# Nanobody mutations against a Pontibacter helix-turn-helix protein

The target was a helix-turn-helix protein from Pontibacter.

Target sequence: MIFVIVSSCSVVKQREELLKALGIKIKEARIAKGLSHVQLASEADIAVSQVWRIETGKVNVTVVTLYAIADALDVSIYELLDSSRRGI

Starting nanobody, numbered sequentially along the chain: QVQLQESGGGLVQAGGSLRLSCAASGSISSDYLLTWYRQAPGKQREWVATMSDDGELSYASSVEGRFTLSRDNAKNTVYLQMNSLKPEDTAVYYCNLVQDYDDYWGQGTQVTVSS

A model of the two together, with the target as the first chain:
């Protein structure tokens, strides 16, 4: 079986848009809970710079970190990901 | 490719005021996180205040109401106005800038508050 490796500007742009959309959802949930960047960082046990990078789409967040953030925000990971999937 | 320079530290009597500056040069982004830390001799570095590019301001409980962040975008400078200074505010103050994928630190400026 031969699998095709596909690389294009469209794929890279979609990944960037996904991470930005996820970051926006995280920021909206944080603000809705009344947390600062520093408070979310403390509750999720990550650096404040990492919260900022996640919210601005500057890092491909790990699944473990995403669960820690979702738990700190008291939201389901599905709610954070649903609009990033549909945010066309 | 960013350099930070803190300034405005010095010796001041208790109850006095100082304004610290964190001036950035180089490739400055419109998206950033800027944080002031301080470290007294023999102590761990302590978070003081944070400003994000969207205007969020956060302060440590020990300085809230006394310290104020502001910025001058034309000069690429963030200020920490420190009022009602106490001897326990004595420390080296550092600014930290996060933008894109990088962290930048200044060399620090000494603040000494005499009783």
């Amino acid at each position: 079986m031969i699998f095709v490796i596909v690389s294009s500007c469209s794929v890279v742009k979609q990944r960037e848009e996904l991470l930005k959309a996820l970051g926006i959802k995280i920021k909206e949930a944080r603000i809705a809970k009344g947390l600062s960047h520093v408070q979310l960082a403390s509750e999720a046990d990550i650096a404040v710079s990492q919260v900022w990078r996640i919210e601005t789409g500057k890092v491909n967040v790990t699944v473990v970190t995403l669960y820690a953030i979702a738990d700190a925000l008291d939201v389901s990971i599905y709610e954070l990901l649903d609009s990033s999937r549909r945010g066309i | 490719q960013v350099q930070l320079q803190e300034s405005g530290g010095g010796l001041v009597q208790a109850g006095g005021s100082l304004r610290l500056s964190c001036a950035a040069s180089g490739s400055i982004s419109s998206d950033y996180l800027l944080t002031w830390y301080r470290q007294a001799p023999g102590k761990q570095r302590e978070w003081v205040a944070t400003m994000s590019d969207d205007g969020e301001l956060s302060y440590a409980s020990s300085v809230e109401g006394r310290f104020t962040l502001s910025r001058d975008n034309a000069k690429n400078t963030v200020y920490l106005q420190m009022n009602s200074l106490k001897p326990e505010d004595t420390a080296v103050y550092y600014c930290n800038l996060v933008q894109d994928y990088d962290d930048y630190w200044g060399q620090g400026t000494q603040v000494t508050v005499s009783s």

All structures and outcomes here were computed from predicted binding interfaces, not measured.

## CDR3 and the target's R53

In the presence of Y101W/D103L, predicted binding appeared diminished. In the starting binder's CDR3, Y101 made a backbone hydrogen bond to target R53 and rested against K58, while D103 formed a salt bridge with R53. Leucine cannot make that charge pair, and tryptophan needs more room, but the candidate had no reliable pose to show which mattered.

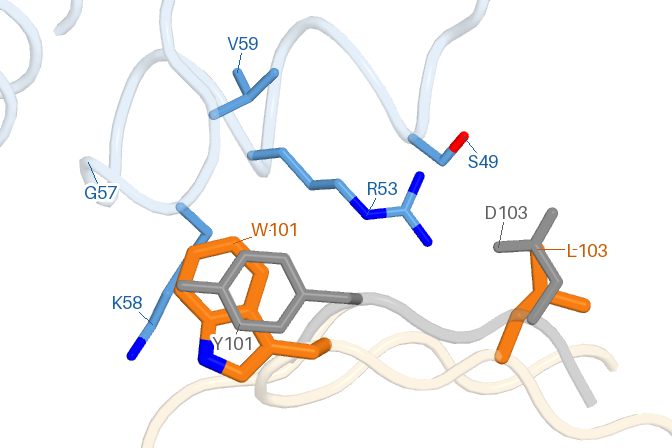
Y101W/D103L near target R53 and K58, with old side chains in gray, new ones in orange and target residues in blue. In every panel, a dashed line is a polar contact in that particular model; only those that persist from model to model count as bonds in the text.

## CDR1, CDR2 and the surface around H37

The predicted binding call for D31T/S52K/E56D was a large loss. Binder D31 had leaned on target W52, and binder S52 had grazed H37. E56 had paired with target R30, touched S36 and hydrogen-bonded to H37, which a shorter aspartate might struggle to do. The candidate could not be placed with confidence.

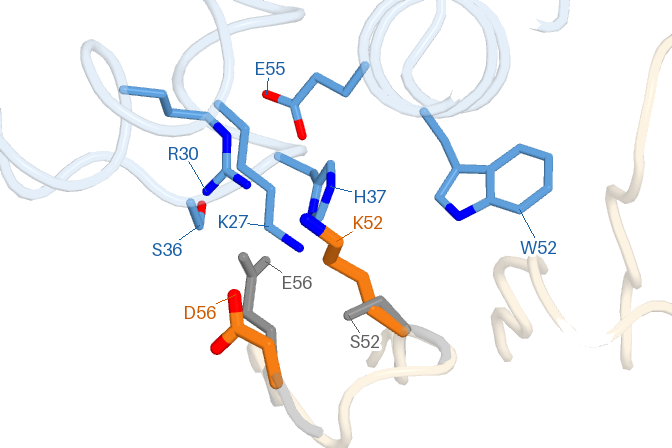
E56D and S52K laid onto the parent's pose, near target K27, R30, S36 and H37.

Under Y32H/S52K, the modelled interface became much weaker, again without a dependable pose. Binder Y32 had made a backbone hydrogen bond to target W52. Both candidates containing S52K fared badly, so a long, positive side chain may be unwelcome beside target H37, although it was never tested alone.

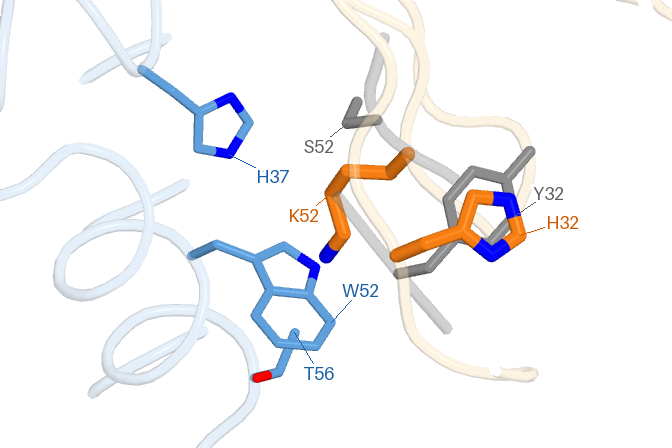
S52K/Y32H beside target H37, W52 and T56.

## The CDR3 backbone and its neighbors

Y101L was expected to raise affinity substantially, and this candidate became the parent. Leucine kept the backbone hydrogen bond to target R53 and gave up tyrosine's packing on K58, which now formed a salt bridge with binder D31. Binder L33 shifted from target V48 to H37, while E56 lost its contacts with S36 and the H37 backbone. Removing the ring may have let the loops settle into a better overall fit.

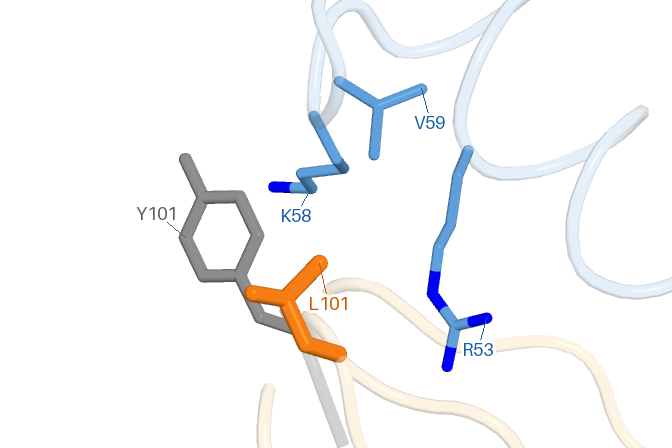
Y101L beside target R53, K58 and V59.

Following Y32W/D100E/L101E, predicted binding was essentially unaltered, and the parent stayed. Both glutamates kept the backbone hydrogen bonds to target R53, as might be expected of contacts that need no particular side chain. Binder position 32 still only brushed target W52, and framework W47 picked up target Q39. The added negative charge brought no evident benefit.

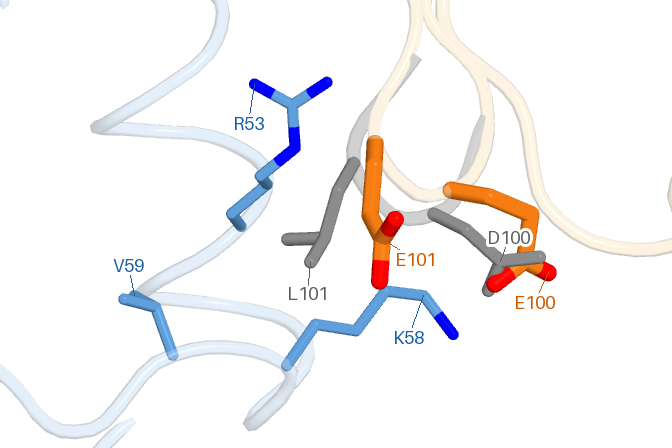
D100E and L101E near target R53, K58 and V59.

## Packing against the target's H37 and W52

Y32F/L33R likely disfavored complex formation, and strongly. Binder Y32 had little contact to lose, but L33 had nestled against target H37 and W52. Putting a charged arginine between those rings was the more plausible problem, though no trustworthy pose emerged to support that reading.

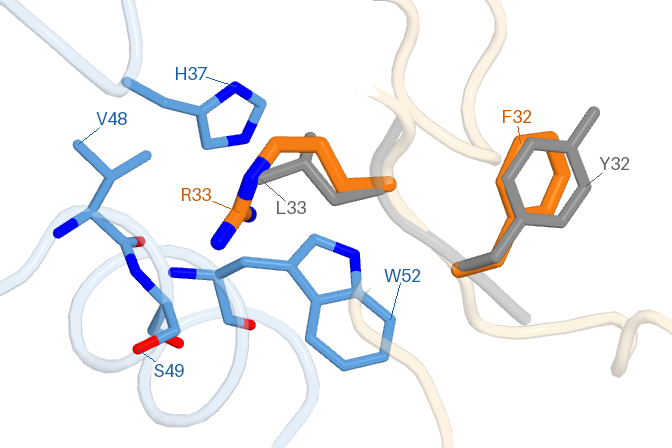
L33R/Y32F laid onto the parent's pose, near target H37, V48 and W52.

With S52A, predicted binding appeared unaffected, and the mutation was not kept. Alanine skimmed target H37 just as serine had, suggesting that the hydroxyl at this CDR2 position contributed little.

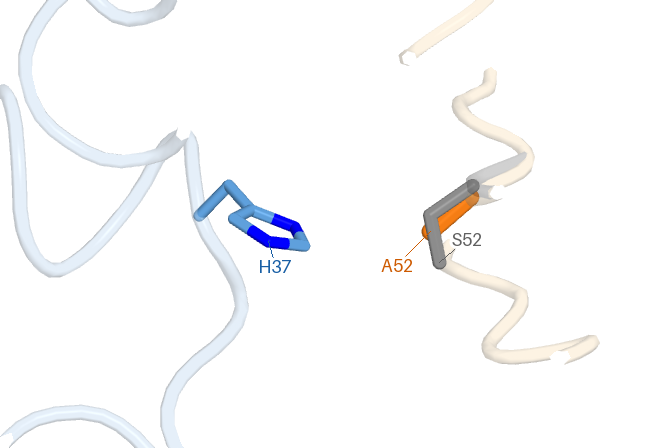
S52A next to target H37.

For T50F/D54L, the computed call was a large loss. In CDR2, T50 had lightly touched target H37 and V38, and D54 had formed a salt bridge with K27. Phenylalanine may have crowded the first site, and leucine removed the charge needed at the second. With no credible pose, the two effects could not be separated.

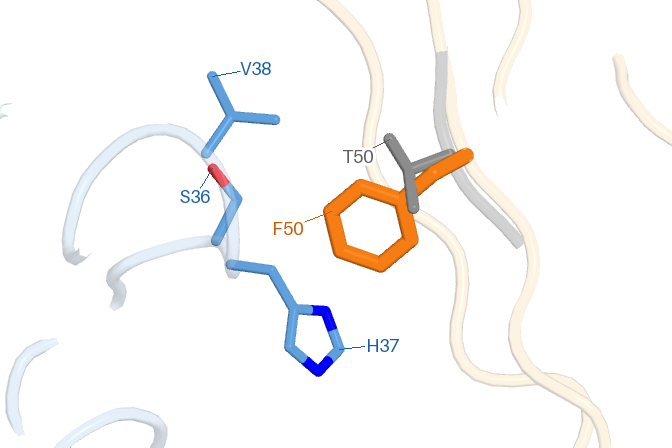
T50F laid onto the parent's pose, near target S36, H37 and V38.

Under L33I, the predicted interface became weaker. Isoleucine still packed against target H37 and W52, but binder D102 lost its backbone hydrogen bond to R53. Branching closer to the backbone may have altered how the binder sat, with consequences as far away as CDR3.

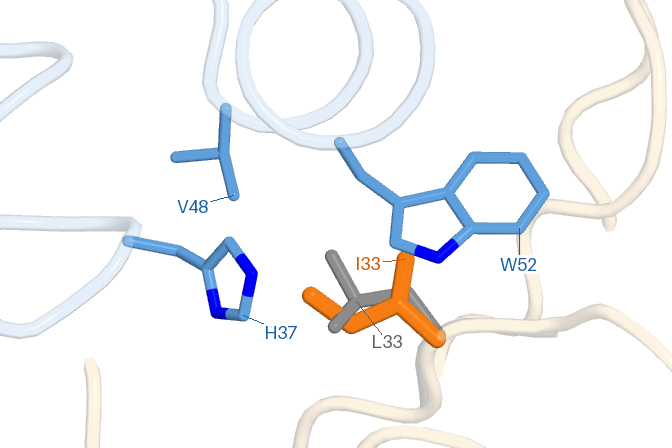
L33I among target H37, V48 and W52.

## Where CDR1 and CDR3 meet the target

D31W/D102E/D103L was expected to lower affinity sharply, and it yielded no convincing pose. The parent's D31 had packed on target W52 and paired with K58, while D102 and D103 held R53 through a backbone hydrogen bond and a salt bridge, respectively. Removing acidic partners for two positive target residues at once was a plausible cause.

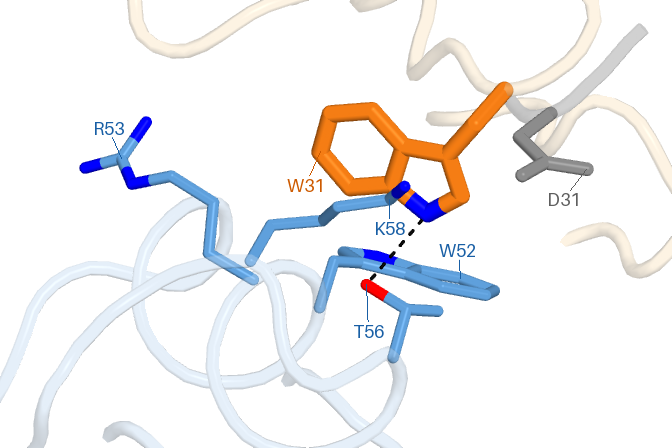
D31W near target W52, R53, T56 and K58.

Following L33F/S52N/L101M, modelled binding was reduced. Binder F33 reached target V48 as well as H37 and W52, and N52 lightly touched target K27, H37 and W52. M101 kept the backbone bond and added packing on target R53 and V59. These extra contacts did not explain the decline, but they showed that touching more of the target need not help.

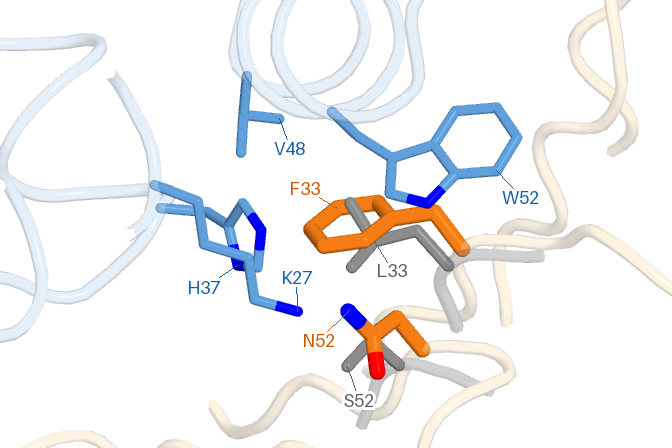
L33F and S52N near target K27, H37, V48 and W52.

Y32R likely disfavored complex formation. Arginine, like tyrosine, made only glancing contact with target W52. Binder D53 gained a hydrogen bond to that tryptophan, but L33 lost its packing on target H37, so the cost may have come from unsettling the neighboring leucine.

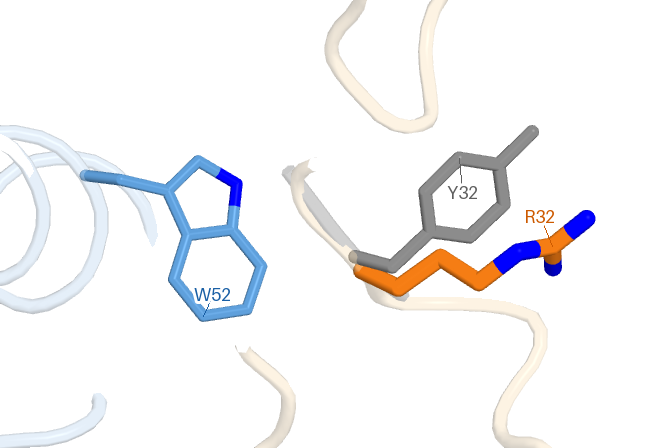
Y32R beside target W52.

In the presence of L33R/D100S/D102S, predicted binding appeared greatly diminished, and the pose was uncertain. Serines could in principle have kept the backbone bonds that D100 and D102 made to target R53, but they removed two negative charges. Arginine again replaced the leucine against target H37 and W52, making it a suspect shared by two large losses.

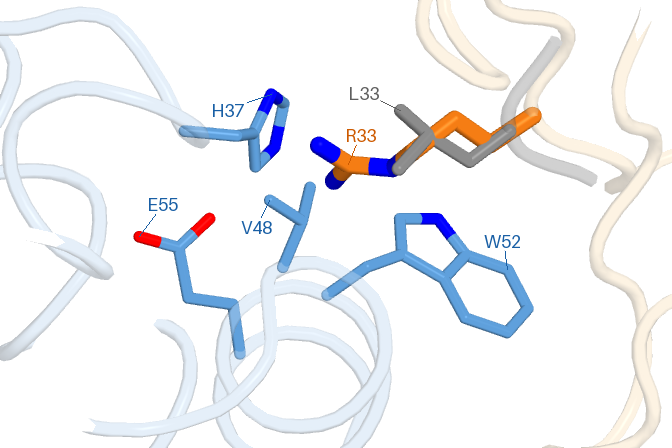
L33R laid onto the parent's pose, near target H37, V48, W52 and E55.

The predicted call for D100W was a loss. Tryptophan kept the backbone bond to target R53 and added packing on K58, but binder L33 came off H37 and D102 lost its bond to R53. Since glutamate had been tolerated here alongside other mutations, the bulky ring or the missing charge may have disturbed the fit.

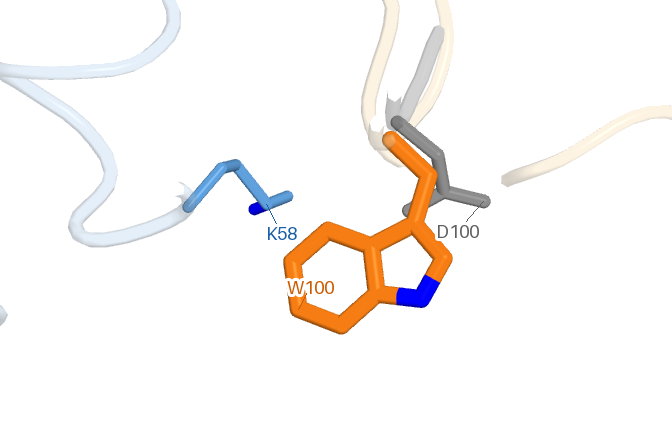
D100W against target K58.

Under D31E/Y32W, the modelled interface became stronger, making this the new parent. Binder E31 retained the packing on target W52 and the salt bridge to K58, while W32 remained at the fringe of that tryptophan. Glutamate's longer reach might have eased the charge pairing, but the contacts were unchanged and neither mutation was tested alone.

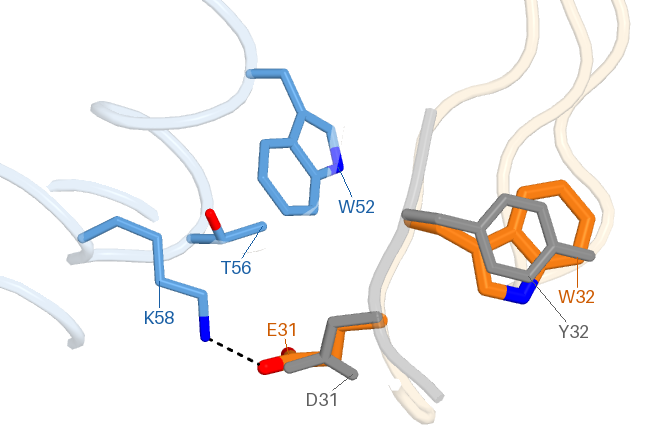
D31E/Y32W near target W52, T56 and K58.

S52A/D53S/D103E was expected to raise affinity, and all three mutations were kept. Binder A52 grazed target H37, where the parent's serine had no steady contact, and binder position 53 had none before or after. E103 gave up the salt bridge to target R53 and only brushed S49 and R53. The contacts did not account for the gain, and S52A alone had made little difference in the earlier parent.

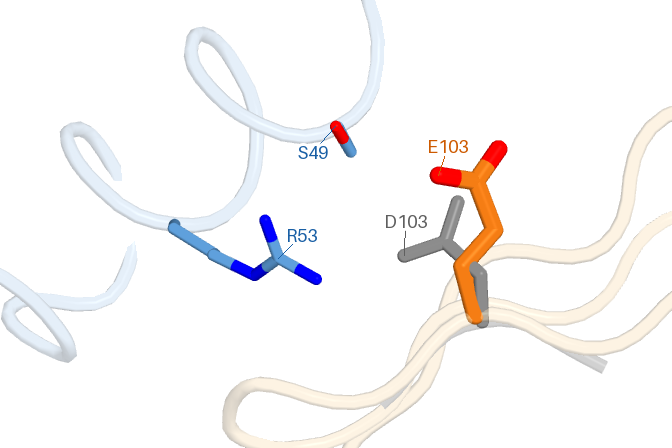
D103E near target S49 and R53.

## The interface as a whole

The best design combined D31E/Y32W/S52A/D53S/Y101L/D103E. It had a confidently modelled interface and was predicted to bind far better than the starting nanobody.

Final sequence: QVQLQESGGGLVQAGGSLRLSCAASGSISSEWLLTWYRQAPGKQREWVATMASDGELSYASSVEGRFTLSRDNAKNTVYLQMNSLKPEDTAVYYCNLVQDLDEYWGQGTQVTVSS

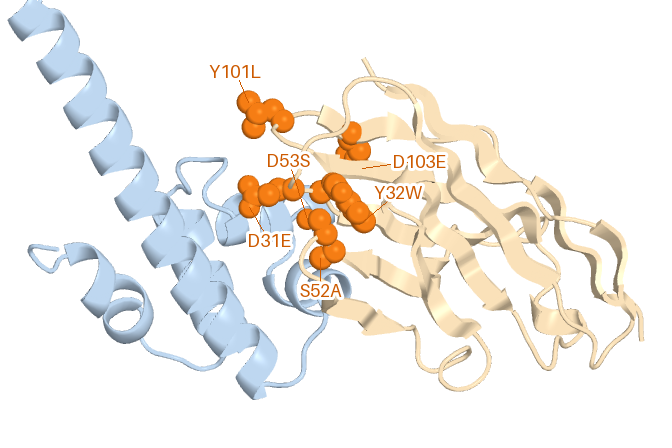
The final complex, with the target in pale blue, the binder in pale orange and side chains that differ from the start as orange spheres.

The predictions favored acidic side chains facing the target's positive residues: binder E31 for K58, D54 for K27, and E56 for K27 and R30. They also favored nonpolar packing, with binder L33 against target H37 and W52, V98 against S49 and W52, and W47 against S36 and V38. Leucine did best at position 33, where even isoleucine cost predicted affinity.

In CDR3, binder positions 100 to 102 held target R53 through backbone hydrogen bonds. The predictions favored leucine over tyrosine at 101, flanked by aspartates. The best design remained acidic at 103 but did without that position's salt bridge. Small residues suited binder position 52, and tryptophan was accommodated at 32.

The predictions argued against arginine at binder position 32 and tryptophan at 100. Less certainly, because these came with other mutations, they argued against arginine at 33, lysine at 52, phenylalanine at 50, and replacing the acids at 31, 54 or 103 with hydrophobic residues.